Substitutions in a minibinder against APE_1986.1

The target is the uncharacterized protein APE_1986.1 from Aeropyrum pernix.

Target sequence: MRALIFGRFQPFHKGHLSIVKWAFERGYSELVFLVGMASENYTPRNPFTAGERIEMIRLSFLDAGLPLEKAITATIRTLETSIGSVYYVLSYVPRVDTILTRNPVIAKIFLDAGVNVERPPLFNRDEWRGEKIRMWIARGDDRWRSTVTPSTARFIEEIGGVERIRWSLASD

Starting binder sequence: MEIDLDELLDNAIVYFDFDDEDDTSRFYLELDGKKVFMEFDVADNLVTLDGDLYYYDPDTNKIYLIEKN

Modelled complex:
Amino acid sequence: MRALIFGRFQPFHKGHLSIVKWAFERGYSELVFLVGMASENYTPRNPFTAGERIEMIRLSFLDAGLPLEKAITATIRTLETSIGSVYYVLSYVPRVDTILTRNPVIAKIFLDAGVNVERPPLFNRDEWRGEKIRMWIARGDDRWRSTVTPSTARFIEEIGGVERIRWSLASD
Amino acid sequence: MEIDLDELLDNAIVYFDFDDEDDTSRFYLELDGKKVFMEFDVADNLVTLDGDLYYYDPDTNKIYLIEKN
């Protein structure tokens, strides 16, 4: 049974990883990660490239001891489509049985297209949120390092991601 | 004023731009040829629709106007 997890993953953080662990415990055998806004990068809302975000997913799996062969990654660029937007999305991913989402609009769109919906629990949402993590990086607050896996934190530093985020916000 | 979310979405063309944070999603709805912006904060059950703020009731799947902008 295959579940779809979509998001910007800016960055891929422990909240996302907790949903992954929960999904495997629920009996999903494979997870499809759809990286949204894949053509956006080096901006305040989307500092990391799609390739960098895919690397973070891989590093998070490795740090958690999760099998890489059960992760399928795909990307979709920023695009609006008409009523067929779900079918457009589904054309970019392999077959999925269920989407994992808490959003009722997304849930209705996918249900109407015949895709099952399951609502994952919230995991430490006060700290494990993309916007908050990026804000901590921007202001030099080291708490961001604990919101991602250790290899992900190292990767963000090695690619110059800390400076990238500070530069993006300073360019206002 | 209350709006049934299923009825709203059934009468709209939904543009889903994947600008999704973990607890917040953004949409454009086309209603009668006009695009309106929707931002949905699932964690706090708050919806901004065309600039107006609504409370989302998950038990009834309806949104209720809180503040007109």

All structures and outcomes here are computed predictions, not experimental measurements.

1. Problem: What is the net effect of Phe18Asp and Tyr56Val on the starting binder, our first working design? Solution: A predicted loss in binding. Loop residue Phe18 rests against target Phe6 and Val89, whereas Asp18 only grazes the target. Strand residue 56 also loses target Pro104. Reduced hydrophobic packing is a likely cause, though either substitution could be responsible.

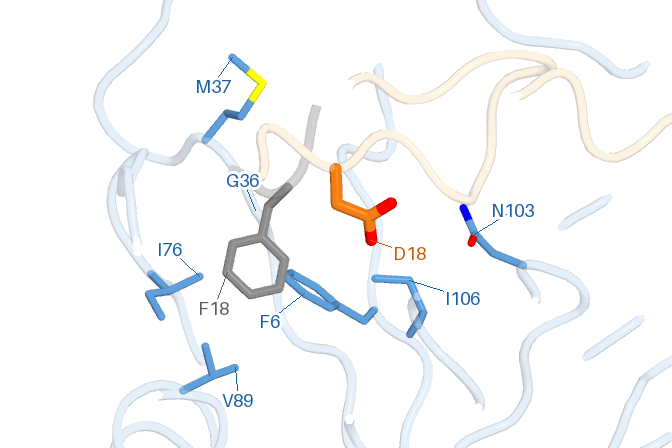
Phe18Asp, with the old side chain gray, the new one orange, and target residues including Phe6, Val89 and Ile106 blue. In every panel, a dashed line is a polar contact in that particular model; the text counts only contacts that most of the models share.

2. Problem: How does Asp17Met affect recognition of the target? Solution: Predicted recognition is essentially the same, so the working design keeps Asp17. This loop side chain only brushes target Thr78 and Leu79, and methionine finds no lasting partner.

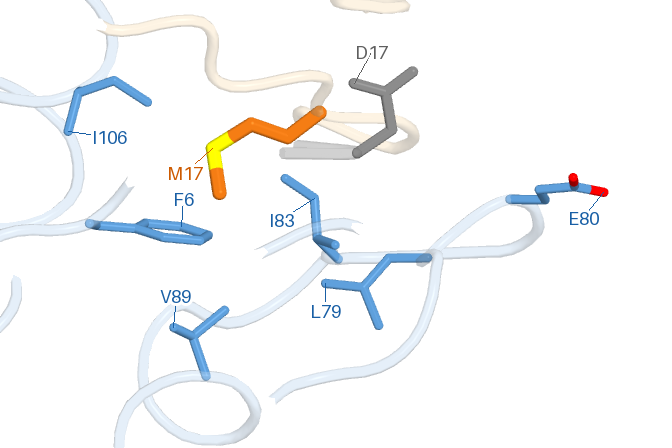
Asp17Met, with target Leu79, Glu80 and Ile83.

3. Problem: Would Asp19Met with Val42Thr make the binder better? Solution: Probably not; predicted binding looks unchanged, and neither is kept. Loop residue 19 trades salt bridges to target Arg8 and Arg45, and packing against Met37, for a backbone hydrogen bond to Arg8. Residue 42 retains target Asn103 but loses Arg102. Binder Arg26 no longer sits near target Arg45, so reduced repulsion may offset the losses.

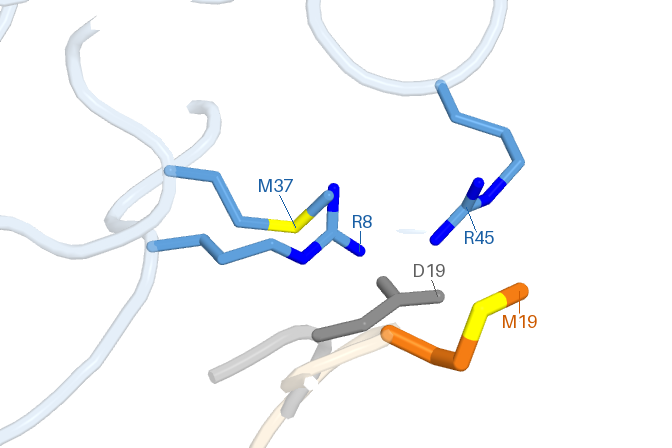
Asp19Met, with target Arg8, Met37 and Arg45.

4. Problem: How does the mutant carrying Asp6Tyr and Phe27Leu bind compared with the working design? Solution: More weakly, by prediction, so it is dropped. Helix residue 6 adds target Leu111 to its contact with Lys108. Strand residue 27, however, keeps target Val105 while losing Asn103 and Ile106. Leucine may cover this patch less well than a ring, though its effect is not isolated.

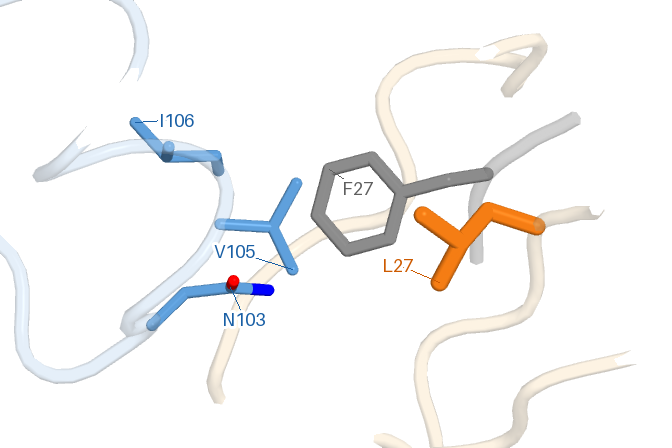
Phe27Leu, with target Asn103, Val105 and Ile106.

5. Problem: Does binding rise after Ser25His and Phe40Lys? Solution: No, predicted binding falls sharply. In the working design, Ser25 hydrogen-bonds to target Asn103, and Phe40 lies against target Pro104 and Val105. The mutant cannot be placed reliably, so its contacts are unknown, but a charged lysine plausibly suits that nonpolar patch poorly.

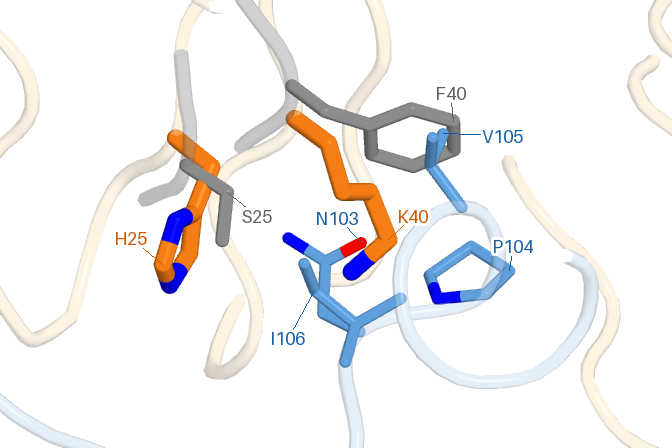
Phe40Lys and Ser25His, with target Asn103, Pro104 and Val105.

6. Problem: Is it correct that the Tyr56Phe mutant outperforms the working design? Solution: No, it is predicted to underperform, and Tyr56 stays. Both rings meet target Pro104, so the contacts do not explain why the hydroxyl matters.

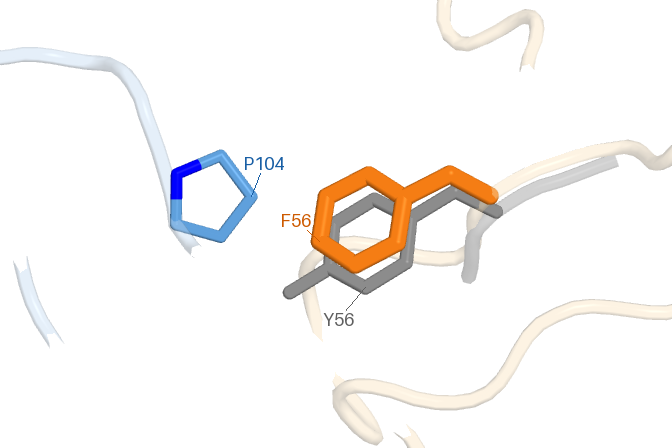
Tyr56Phe, with target Pro104.

7. Problem: What is the net effect of Val14Ile with Phe40Tyr? Solution: A large predicted loss in binding. Strand residue 14 touches target Ile109 either way. Tyr40 keeps target Pro104, adds Asn103 and a hydrogen bond to the Arg102 backbone, but leaves Val105. Binder Tyr15 also loses target Thr81 and Ser82. The new bond may not repay the disturbed packing, though neither substitution is tested alone.

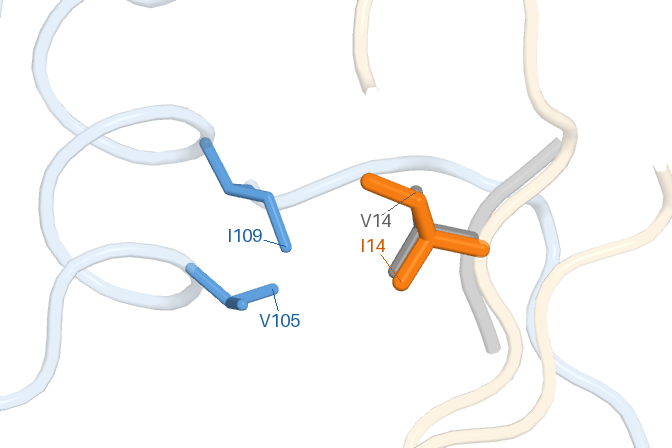
Val14Ile, with target Val105 and Ile109.

8. Problem: What does Phe40Asn do to recognition? Solution: Predicted recognition suffers greatly. This strand position exchanges packing against target Pro104 and Val105 for a hydrogen bond to Asn103. The single substitution suggests that a nonpolar side chain belongs here, consistent with the lysine and tyrosine mutants.

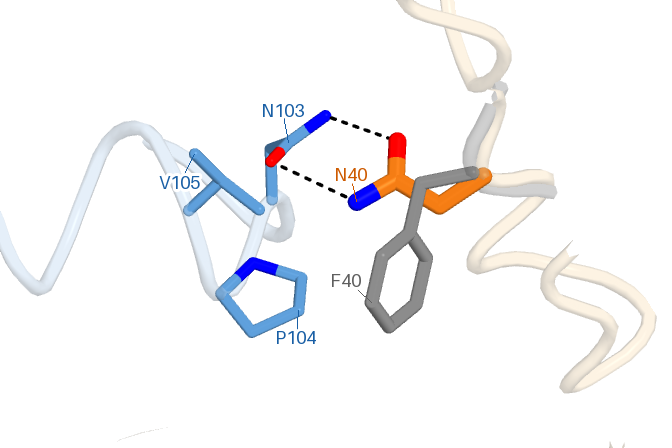
Phe40Asn, with target Asn103, Pro104 and Val105.

9. Problem: Would Leu9Phe make the binder better? Solution: Probably not; it looks far worse in the prediction. Helix residue Leu9 nestles against target Val105 and Lys108. No dependable binding arrangement emerges for the mutant; perhaps the rigid ring is too bulky for that space.

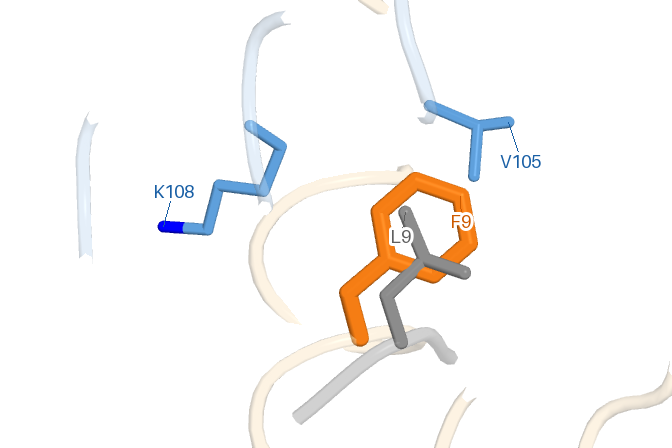
Leu9Phe, with target Val105 and Lys108.

10. Problem: How does the mutant with Leu5Val and Tyr28Lys compare with the working design? Solution: It is predicted to bind far more weakly. Helix residue Leu5 sits against target Pro104, which the shorter valine scarcely reaches. Residue 28 has no stable target contact in either form. Lost reach, a disturbed binder fold or both could be responsible.

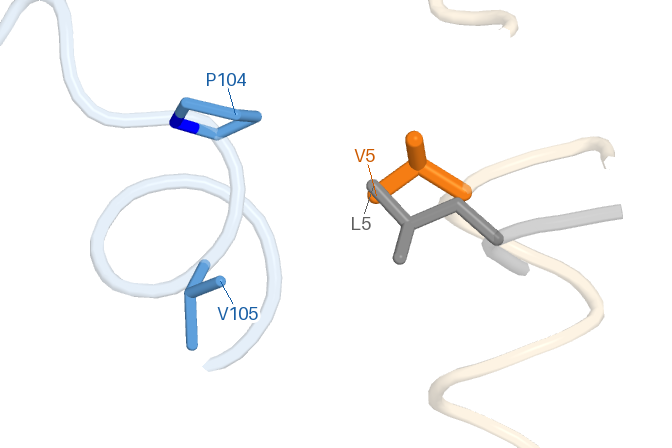
Leu5Val, with target Pro104 and Val105.

11. Problem: Does binding rise after Asp23His? Solution: Yes, predicted binding rises, and this mutant becomes the working design. The loop residue gives up salt bridges to target Arg125 and Arg129 and settles against Leu122. Binder Phe18 gains target Leu34, while binder Ser25 loses its hydrogen bond to target Asn103. Ring packing may be worth more here than charge pairs, for which water competes.

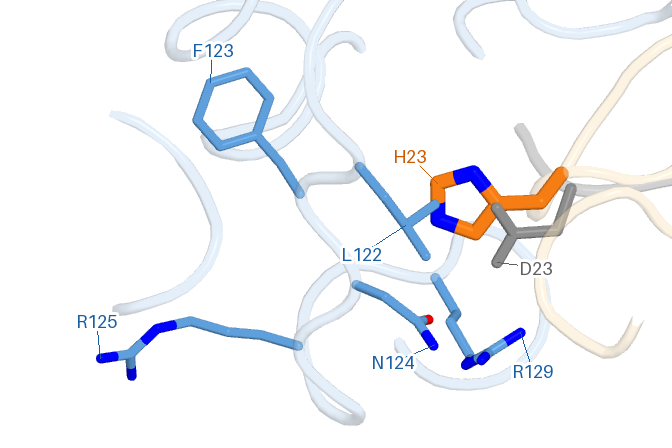
Asp23His, with target Leu122, Arg125 and Arg129.

12. Problem: Is it fair to say that Phe37Asp outperforms the working design? Solution: No, it is predicted to underperform badly. Neither side chain at this strand position steadily touches the target, yet binder Phe18 loses target Leu34, and binder Asp19 its salt bridge to target Arg8. The effect is probably indirect, perhaps through the binder's fold, since aspartate is poorly suited to strands.

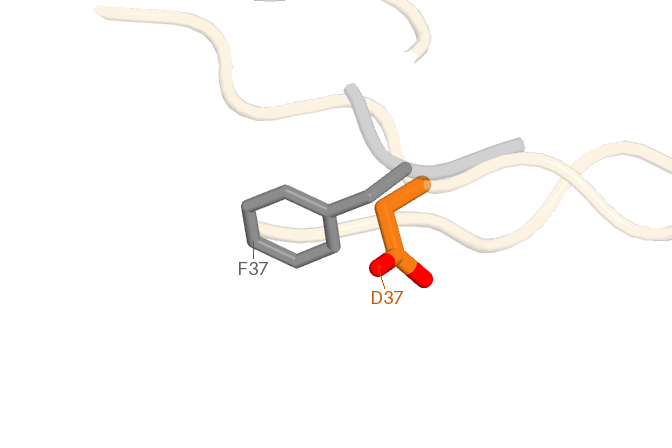
Phe37Asp, with no target residue near enough to draw.

13. Problem: What is the net effect of Phe16Ser with Ser25Thr? Solution: A predicted gain in binding, and both join the working design. Loop residue 16 moves from target Phe6 and Ile106 to Ile83. Thr25 hydrogen-bonds to target Asn103, which Ser25 only skims. New backbone-to-backbone hydrogen bonds link binder Asp17 to target Met37 and binder Asp20 to target Arg8. Serine may let the loop settle closer, and threonine may steady its strand, but their contributions cannot be separated.

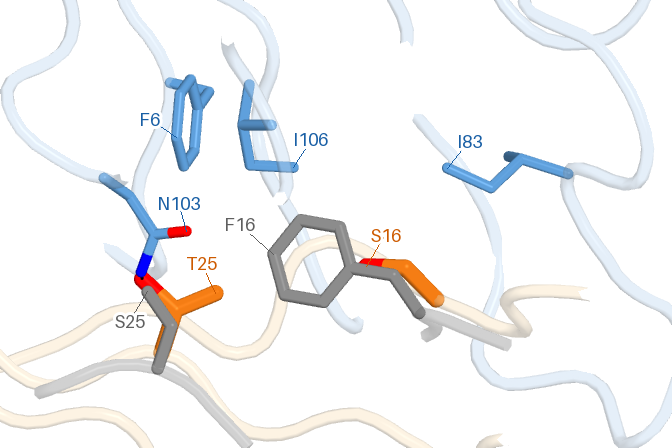
Phe16Ser and Ser25Thr, with target Phe6, Ile83, Asn103 and Ile106.

14. Problem: How do Tyr15Leu and Asn61Met affect recognition? Solution: Predicted recognition suffers severely, and neither is kept. In the working design, Tyr15 leans on target Ser82 and Asn61 lightly touches target Pro104, both from strands. The mutant's placement is too uncertain for contacts to explain the loss.

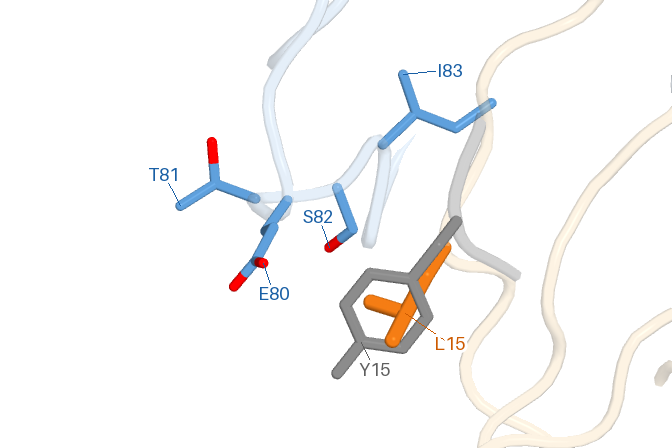
Tyr15Leu laid onto the working design's pose, with target Thr81, Ser82 and Ile83.

15. Problem: Would His23Asp make the binder better? Solution: Probably not; predicted binding looks far worse. Aspartate regains the salt bridge to target Arg125 but forfeits packing against Leu122 and Asn124 and a hydrogen bond to Asn124. Binder Asp17 loses target Met37, and binder Phe18 loses target Leu34 and Ile76. Histidine seems to help seat the whole loop.

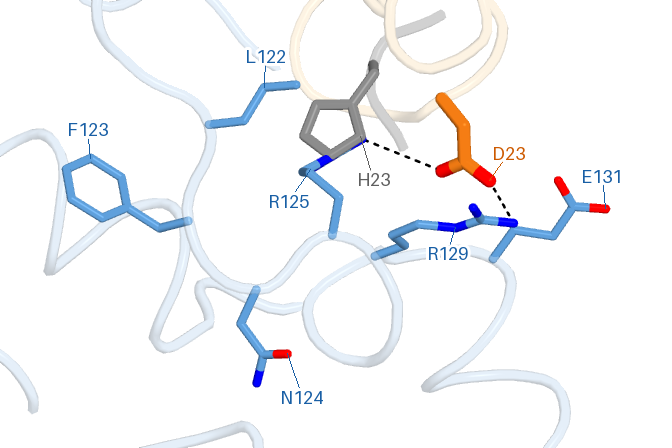
His23Asp, with target Leu122, Asn124 and Arg125.

16. Problem: How does the mutant with Asp19Met and Pro58Glu bind compared with the working design? Solution: It is predicted to bind far more weakly and is dropped. Met19 lies against target Arg8 without the salt bridges to Arg8 and Arg45. Loop residue 58, previously without a steady partner, pairs with target Arg119. The binder shifts, losing the Asp17 backbone bond and some Phe18 packing. Since Asp19Met is tolerated in mutant 3, Glu58 or the changed surroundings of position 19 may be responsible.

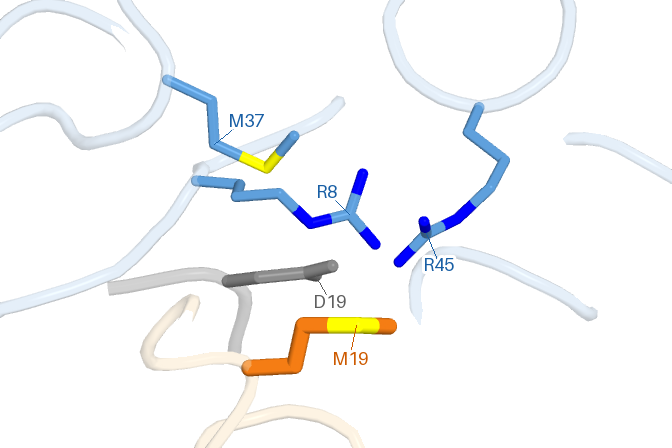
Asp19Met, with target Arg8, Met37 and Arg45.

The best design overall carries Phe16Ser, Asp23His and Ser25Thr. It is predicted to bind far better than the start, with a confidently modelled interface.

Final binder sequence: MEIDLDELLDNAIVYSDFDDEDHTTRFYLELDGKKVFMEFDVADNLVTLDGDLYYYDPDTNKIYLIEKN

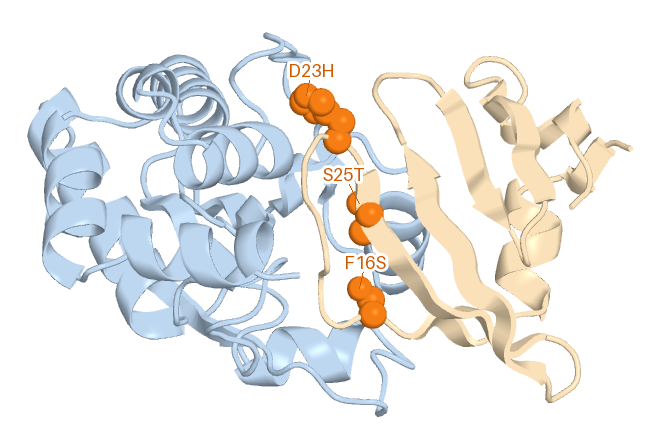
The final complex, with the target pale blue, the binder pale orange and side chains that differ from the start as orange spheres.

The predictions favor a binder that covers target Pro104, Val105 and Ile106 with well-fitted hydrophobic side chains. Single substitutions support binder Leu9, Phe40 and Tyr56, while the evidence for Leu5 and Phe27 comes from paired changes.

They also favor a closely seated binder loop, with Phe18 among target Phe6, Leu34, Ile76 and Val89, and with histidine rather than aspartate at position 23, against target Leu122 and Asn124. A small Ser16 and a hydrogen-bonding Thr25 are favored as a pair. Binder Asp19 complements target Arg8 and Arg45, though it is not always essential.

The predictions argue against polar groups at binder position 40, a bulky ring at 9, and an acid in place of Phe37, even though it lies outside the interface. Above all, they discourage giving up good packing for an extra hydrogen bond or salt bridge.